# Side-chain changes in a nanobody designed against a Xanthomonadales L-asparaginase

Target, L-asparaginase from Xanthomonadales: MNATRQAIAKAMDDSAAAWTAGDLDGFMRLYEDAPTTRYINAHGMVTGYAAIRAAYAPRFSAATGKPMGKLRLELIDVQQLGPQHAFVIGRYHLAQPDGSEATGITTLLFHAHDGQWHIVVDHTS

Starting nanobody, numbered sequentially rather than by an antibody scheme: QVQLQESGGGLVQAGGSLRLSCAASGSLSSFDTMGWYRQAPGKQRELVAAISSQGGTDYANSVKGRFTISRDNAANTVYLQMNSLKPEDTAVYYCNVSRFGSRGDTEFYWGQGTQVTVSS

Here is the predicted structure of the unmutated complex.
Amino acid sequence: MNATRQAIAKAMDDSAAAWTAGDLDGFMRLYEDAPTTRYINAHGMVTGYAAIRAAYAPRFSAATGKPMGKLRLELIDVQQLGPQHAFVIGRYHLAQPDGSEATGITTLLFHAHDGQWHIVVDHTS
Amino acid sequence: QVQLQESGGGLVQAGGSLRLSCAASGSLSSFDTMGWYRQAPGKQRELVAAISSQGGTDYANSVKGRFTISRDNAANTVYLQMNSLKPEDTAVYYCNVSRFGSRGDTEFYWGQGTQVTVSS
């Protein structure tokens, strides 16, 4: 495993742990803090870090009564496209307290600044 | 598809009150949470108040005791009563409704926002 793959895996693991702990800011640290960062799923596209954070924030609200579940992000493939960009295929696994699990493919474009990798495009199914 | 229509924003002096309304084109009982968020210039959009389908509420610390979220399922409307307004409450206020499946299967809908401006 090369240094880029290791750094991305750690960033993803840290974000998954933050989700599990109910830590919105920790979860969001994986995303690039830029107006051009994008999150895409079956329901549409959200553009901008602030809008993405706002879209996730209700899920972390105590008012939901819905537990976060245990999130694990499996790293399937990392292809470095240049010194500061990598294309990543992953799979999320969200285990609920009742034993059920949700899973799906996530396709991510990462950008690096000073050796720290952040998501600039997230397409998760 | 759900459309959200916000109303009730405007200009108010510090210490005043406003009531925001958010009318949904679909049934509110089908969503896990409904809520109000705000975004001031140069800041991230933040939670103001949320209410669940089960009646549980959550408030930002900065608004506790001053703001009250409520809903009327028969009218498919969510309300935010804002009392004792301060200049720091100035922001665009957004209505949101959400239904949570998995991380990639979350449905969420946002209104276009209504401006609240609190003058000193």
């Amino acid at each position: 495993m090369n240094a880029t793959r290791q750094a991305i895996a750690k960033a993803m693991d840290d974000s998954a742990a933050a989700w599990t702990a109910g830590d919105l800011d920790g979860f969001m640290r994986l995303y690039e803090d830029a107006p051009t960062t994008r999150y895409i799923n079956a329901h549409g596209m959200v553009t901008g870090y602030a809008a993405i954070r706002a879209a996730y924030a209700p899920r972390f609200s105590a008012a939901t009564g819905k537990p976060m579940g245990k999130l694990r992000l499996e790293l399937i493939d990392v292809q470095q496209l240049g010194p500061q960009h990598a294309f990543v295929i992953g799979r999320y696994h969200l285990a609920q307290p009742d034993g059920s699990e949700a899973t799906g493919i996530t396709t991510l474009l990462f950008h690096a600044h000073d050796g720290q990798w952040h998501i600039v495009v997230d397409h998760t199914s | 598809q759900v459309q959200l229509q916000e109303s009730g924003g405007g200009l108010v002096q510090a210490g005043g009150s406003l009531r925001l309304s958010c009318a949904a084109s679909g049934s509110l009982s089908s969503f896990d949470t409904m809520g109000w968020y705000r975004q001031a210039p140069g800041k991230q959009r933040e939670l103001v108040a949320a209410i669940s389908s089960q009646g549980g509420t959550d408030y930002a610390n900065s608004v506790k005791g001053r703001f009250t979220i409520s809903r009327d399922n028969a009218a498919n409307t969510v309300y935010l009563q804002m009392n004792s307004l301060k200049p720091e409450d100035t922001a665009v206020y957004y209505c949101n409704v959400s239904r949570f499946g998995s991380r990639g299967d979350t449905e969420f809908y946002w209104g276009q926002g209504t401006q609240v401006t609190v003058s000193s």

All structures here are computer models, and the binding effects are predicted from their interfaces rather than measured.

## F108E

F108, in CDR3 of the binder, rests against target V46 and A55. After F108E, the binder is predicted to have lower affinity than the template, meaning the best design so far, which at this point is the starting sequence.

The mutant cannot be placed reliably on the target, so its contacts are unknown. Valine and alanine side chains offer no partner for a charge, and a glutamate here probably gives up nonpolar contact while paying to shed its water.

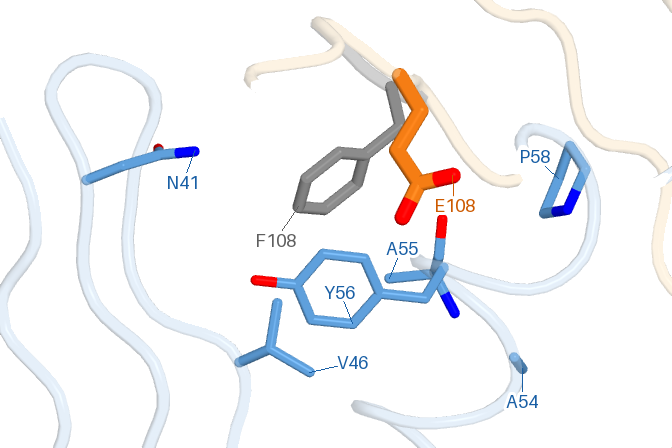
F108E, with the mutant overlaid on the template's pose, near target V46, A55 and Y56; in the close-ups the old side chain is gray, the new one orange and target residues blue. In every panel, a dashed line is a polar contact in that particular model; the text counts only contacts that most of the models share.

## D58G

D58, in CDR2 of the binder, forms a hydrogen bond with target S61. D58G leaves the predicted hold on the target looser than the template's.

No dependable pose emerges. Glycine has no side chain to accept the hydrogen bond and also makes the backbone more flexible, and either effect could account for the loss.

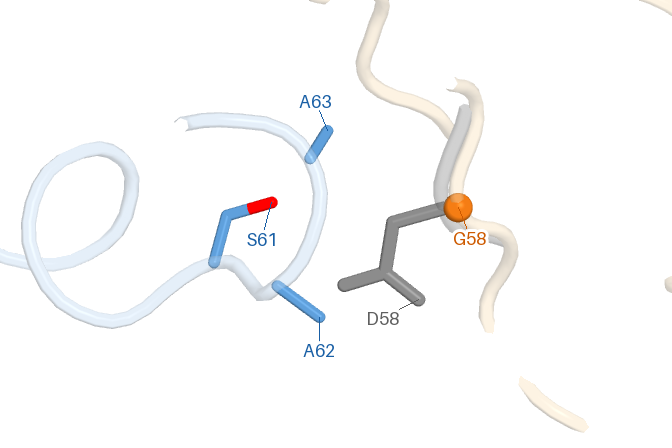
D58G, with the mutant overlaid on the template's pose, beside target S61, A62 and A63.

## F100I

The ring of binder F100, in CDR3, lies against target P58, R59 and K66. For the F100I mutant, the calculation gives a loss in binding relative to the template.

Its position on the target is again uncertain. A flat aromatic ring suits proline and the long side chains of arginine and lysine, and the smaller, branched isoleucine probably covers this surface less well.

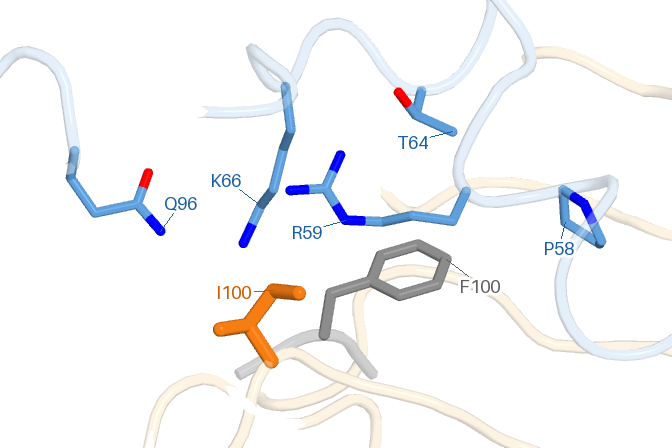
F100I shown with target P58, R59, T64 and K66.

## D32T/A50F

Binder D32, in CDR1, only grazes target K66, and binder A50, in CDR2, has no consistent contact with the target. Predicted engagement of the target wanes with D32T/A50F.

The mutant has no well-defined pose, and the two changes cannot be separated. Removing a negative charge near a lysine could contribute, as could crowding by the new ring. The starting sequence remains the template.

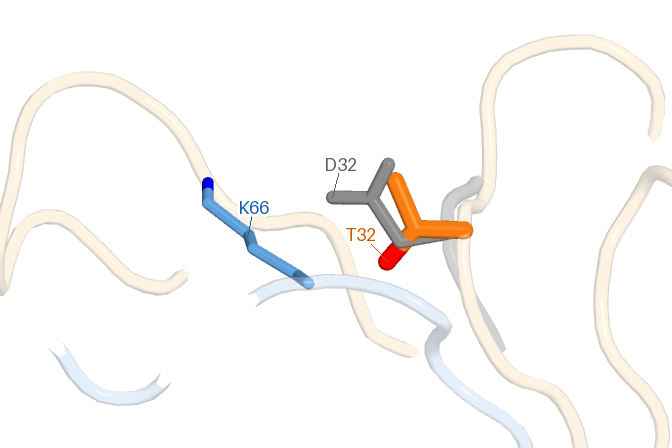
D32T, with the mutant overlaid on the template's pose, near target K66.

## T106I

Binder T106, in CDR3, makes a backbone hydrogen bond to N41 on a target strand. The binder with T106I is a stronger predicted hit than the template.

I106 keeps that bond and adds side-chain contact with target Y56. Isoleucine branches at the same carbon as threonine, so it probably preserves the local backbone shape while presenting more nonpolar surface to the tyrosine ring. This mutant becomes the template.

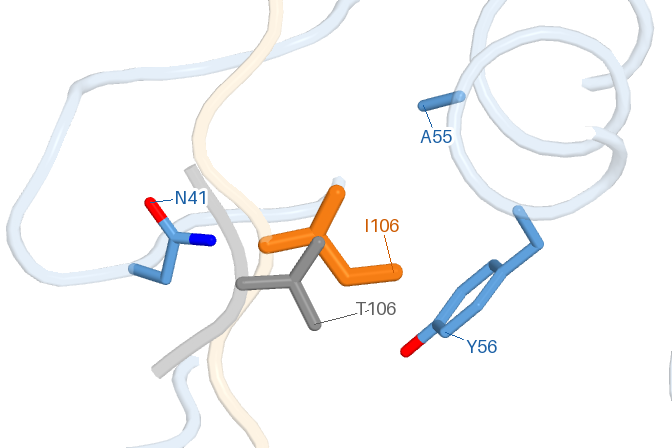
T106I shown with target N41, A55 and Y56.

## F108I

This change replaces the binder phenylalanine that covers target V46 and A55 with an aliphatic residue. After F108I, the binder is expected to show a large loss in affinity relative to the template.

The modelling does not settle on a pose. Since both glutamate and isoleucine fare worse here, nonpolar character alone seems insufficient, and the size and flat shape of the ring are likely to matter.

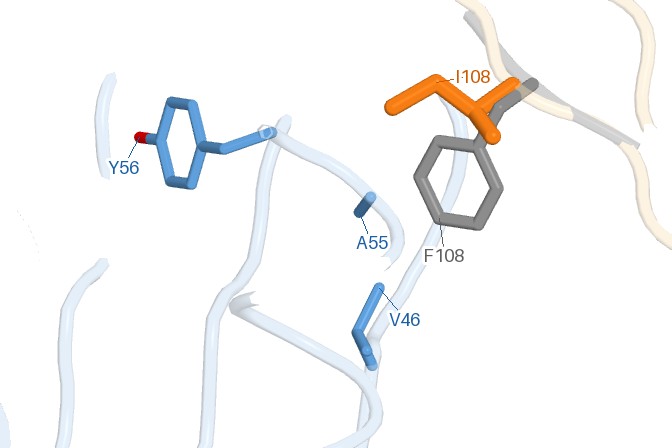
F108I, with the mutant overlaid on the template's pose, near target V46, A55 and Y56.

## R103Y

In the template, binder R103 in CDR3 makes a backbone hydrogen bond to target Y92. In the starting design it instead touches target F27, hydrogen-bonds to Y31 and Y39, and forms a salt bridge with D122. R103Y leaves the computed hold on the target far tighter than the template's.

Y103 nestles among target W19, F27, L71, L73, Y92 and T124. This pocket is largely aromatic and aliphatic, so it probably accommodates a neutral ring more readily than a charged guanidinium group. Nearby binder residues also gain contacts: the G104 backbone hydrogen-bonds to target Y39 and N41, and I106 reaches target A55. The tyrosine thus appears to help seat the surrounding loop. R103Y joins T106I in the template.

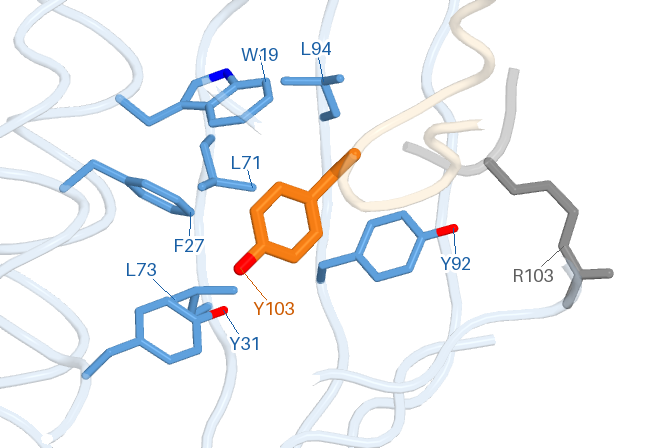
R103Y, with the earlier binder overlaid on the new pose, among target W19, F27, Y31, L71, L73, Y92 and L94.

## D32F

Binder D32 makes no persistent contact with the target in the current template. Binding is computed for the D32F mutant, and the result is a large loss relative to the template.

F32 finds no lasting partner either, but other contacts disappear. Binder T33 leaves target T64, and binder framework residue Q44 loses its hydrogen bond and packing with target R53. The effect seems indirect, perhaps through an altered CDR1 shape or the missing negative charge.

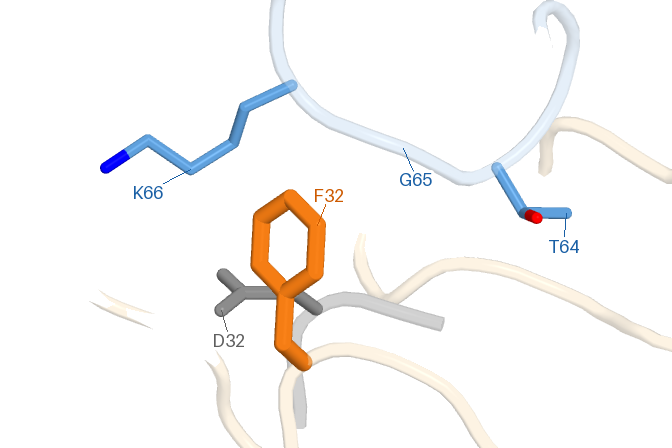
D32F shown near target T64, G65 and K66.

## I51M/D58L

Both positions lie in the binder's CDR2. I51 just brushes target A63, whereas D58 now hydrogen-bonds to target S61 and the A62 backbone and lies against A62 and A63. Modelled engagement by the I51M/D58L mutant is weaker than the template's.

M51 only skims target T64, and L58 touches S61 without hydrogen bonding. Binder Q44 separates from target R53, and binder S52 loses its bond to the target A63 backbone. Binder T33 and F100 gain contact with target P58 and K66, respectively, but this does not compensate. Loss of the aspartate's hydrogen bonds would agree with the D58G result, although I51M may contribute.

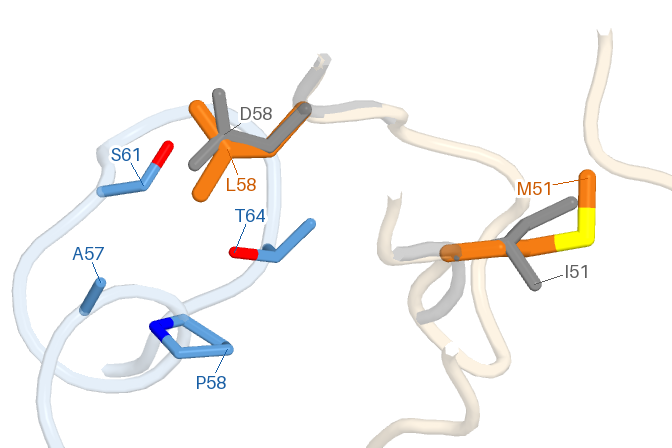
I51M/D58L, with the earlier binder overlaid on the new pose, beside target A57, P58, S61 and T64.

## D32E/S98M

Binder D32 has no regular partner on the target, and binder S98, in CDR3, lightly touches target P58. The binder with D32E/S98M is predicted to be a much weaker hit than the template.

The new side chains do find partners: E32 forms a salt bridge with target K66, and M98 meets target A55. However, binder T33 moves from target T64 to P58, and binder Q44 loses target R53. The longer side chains may gain their contacts by unsettling the existing fit, but neither change can be singled out.

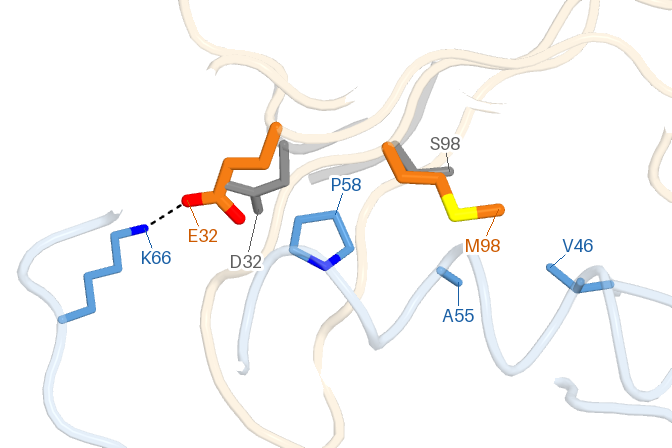
D32E/S98M, with the earlier binder overlaid on the new pose, near target V46, A55, P58 and K66.

## S102T/D105T

In the binder's CDR3, S102 hydrogen-bonds to target Y92, and D105 to target H43. After S102T/D105T, predicted affinity falls far below that of the template.

Both hydrogen bonds are lost. T102 has only marginal contact with target A102, and T105 rests on target N41. Between them, binder Y103 loses target T124 and binder G104 loses its backbone bond to N41, while the more distant D58 no longer packs against target A62. Branched residues may distort this closely fitted loop, though the share of each change is unknown.

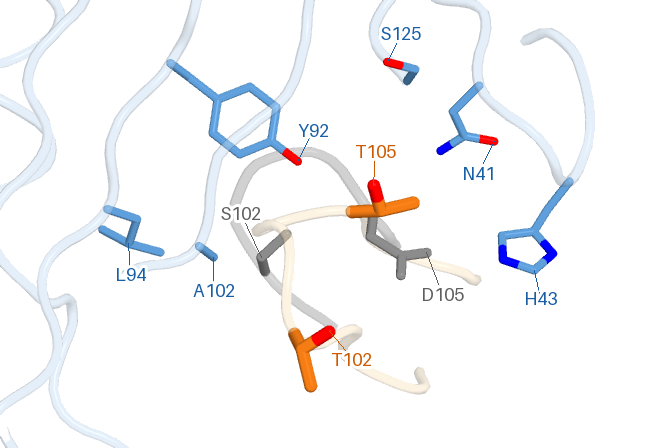
S102T/D105T shown with target N41, H43, Y92, L94 and A102.

## Y103M

Binder Y103 occupies the pocket lined by target W19, F27, L71, L73, Y92 and T124. Y103M leaves the modelled hold on the target much looser than the template's.

M103 retains contact only with Y92, and binder I106 loses target A55. Methionine is nonpolar, but like arginine it is slender and flexible. The results for both suggest that the pocket favors a broad, rigid ring.

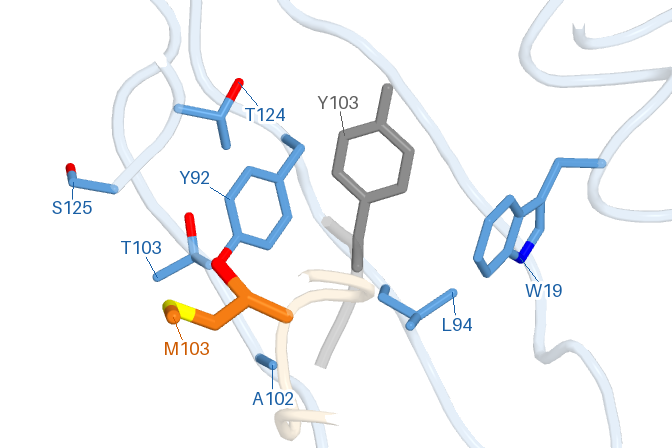
Y103M shown with target W19, Y92, L94, A102 and T124.

## D58Q

Binder D58 hydrogen-bonds to target S61 and the A62 backbone and sits against A62 and A63. For the D58Q mutant, predicted binding shows a large loss relative to the template.

The binder shifts on the target, leaving Q58 in faint contact with target A50, R53 and A54. Binder F108 picks up target Y39 and N41, while binder T33 and Q44 lose target T64 and R53, respectively. Glutamine can hydrogen-bond, but it is longer and uncharged. Together with the glycine and leucine mutants, this suggests that the site needs aspartate's short reach, its carboxylate, or both.

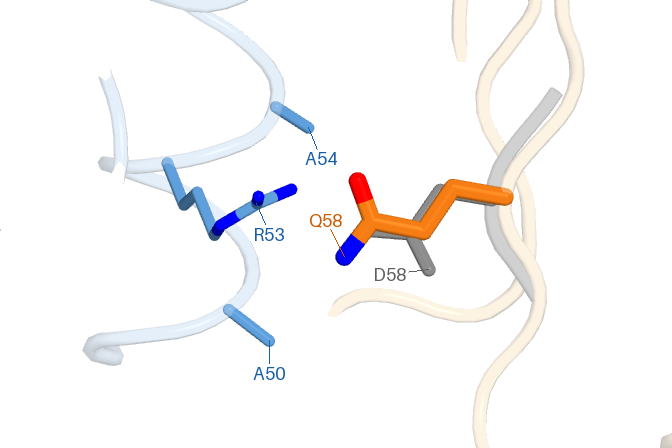
D58Q, with the earlier binder overlaid on the new pose, near target A50, R53 and A54.

## G56R/E107D

Binder G56, in CDR2, makes minimal contact with target A63, and binder E107, in CDR3, lies against target H43. Computed engagement of the target strengthens with G56R/E107D.

R56 lies along target A63 and G65, and D107 keeps the contact with H43. Binder S98 now packs against target P58, although binder S52 gives up its contacts with target A63 and T64. The arginine forms no salt bridge, so any benefit from it probably comes from covering more surface. Neither change is tested alone, and both are carried into the template.

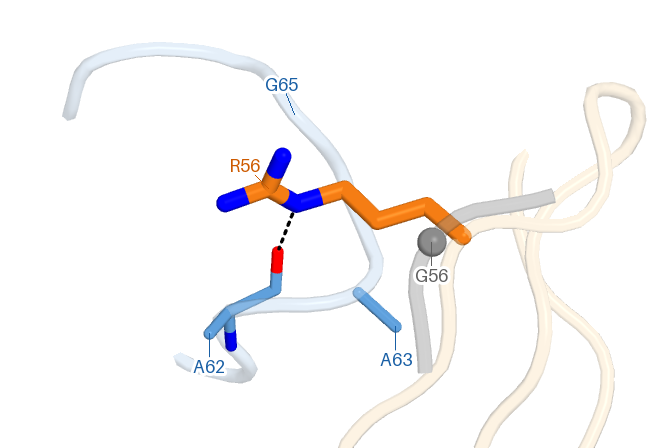
G56R shown beside target A62, A63 and G65.

## D32E/T57H

Binder D32 has no stable contact with the target, and binder T57, in CDR2, grazes target A63. The binder with D32E/T57H is a weaker predicted hit than the template.

E32 forms no steady salt bridge this time, and H57 touches A63 as lightly as threonine does. The contacts do not explain the loss, and neither change is kept.

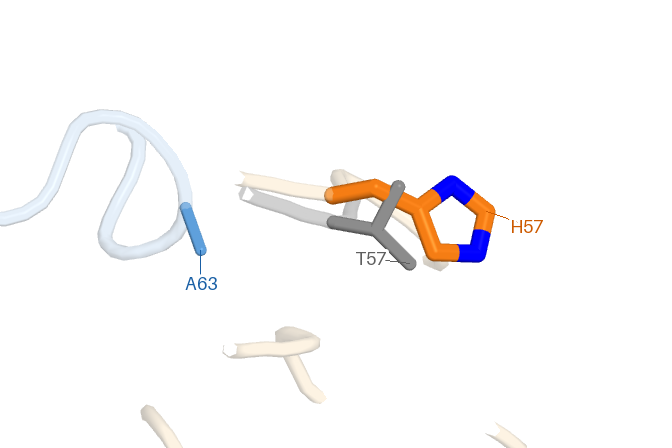
T57H shown near target A63.

## The resulting design and what the target favors

The best design overall carries G56R/R103Y/T106I/E107D. Its interface is modelled with confidence, and it is predicted to bind far better than the starting nanobody.

Final sequence: QVQLQESGGGLVQAGGSLRLSCAASGSLSSFDTMGWYRQAPGKQRELVAAISSQGRTDYANSVKGRFTISRDNAANTVYLQMNSLKPEDTAVYYCNVSRFGSYGDIDFYWGQGTQVTVSS

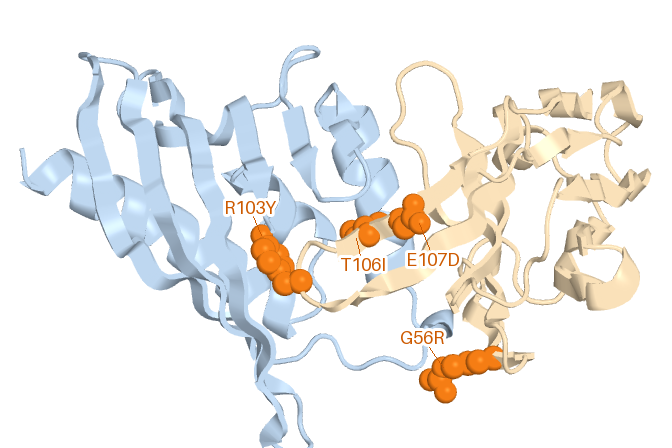
The final complex, with the target pale blue, the binder pale orange and the side chains that differ from the start as orange spheres.

The predictions favor an interface built around the binder's CDR3. They call for an aromatic residue at position 103, where tyrosine fills the target pocket around W19, F27, L71 and Y92 far better than arginine or methionine. They also prefer phenylalanine at 100, against target P58 and R59, and at 108, against target V46 and A55. A branched nonpolar residue suits position 106, beside target Y56. Around these side chains, binder S102 and D105 hydrogen-bond to target Y92 and H43, and the backbone of binder G104 and I106 ties the loop to the target's Y39–N41 strand.

In CDR2, the models favor aspartate at 58 for its hydrogen bonds to target S61 and A62, and they favor R56 together with D107 in CDR3. The binder framework extends the interface, with Q44, R45 and E46 meeting target R53, and Y37 and W110 touching target P58 and A54, respectively.

The predictions argue against exchanging the aromatic rings for aliphatic or charged side chains, replacing D58, or placing threonine at both 102 and 105. They also favor leaving binder D32 alone, since every mutant that alters it fares worse, even though it hardly touches the target.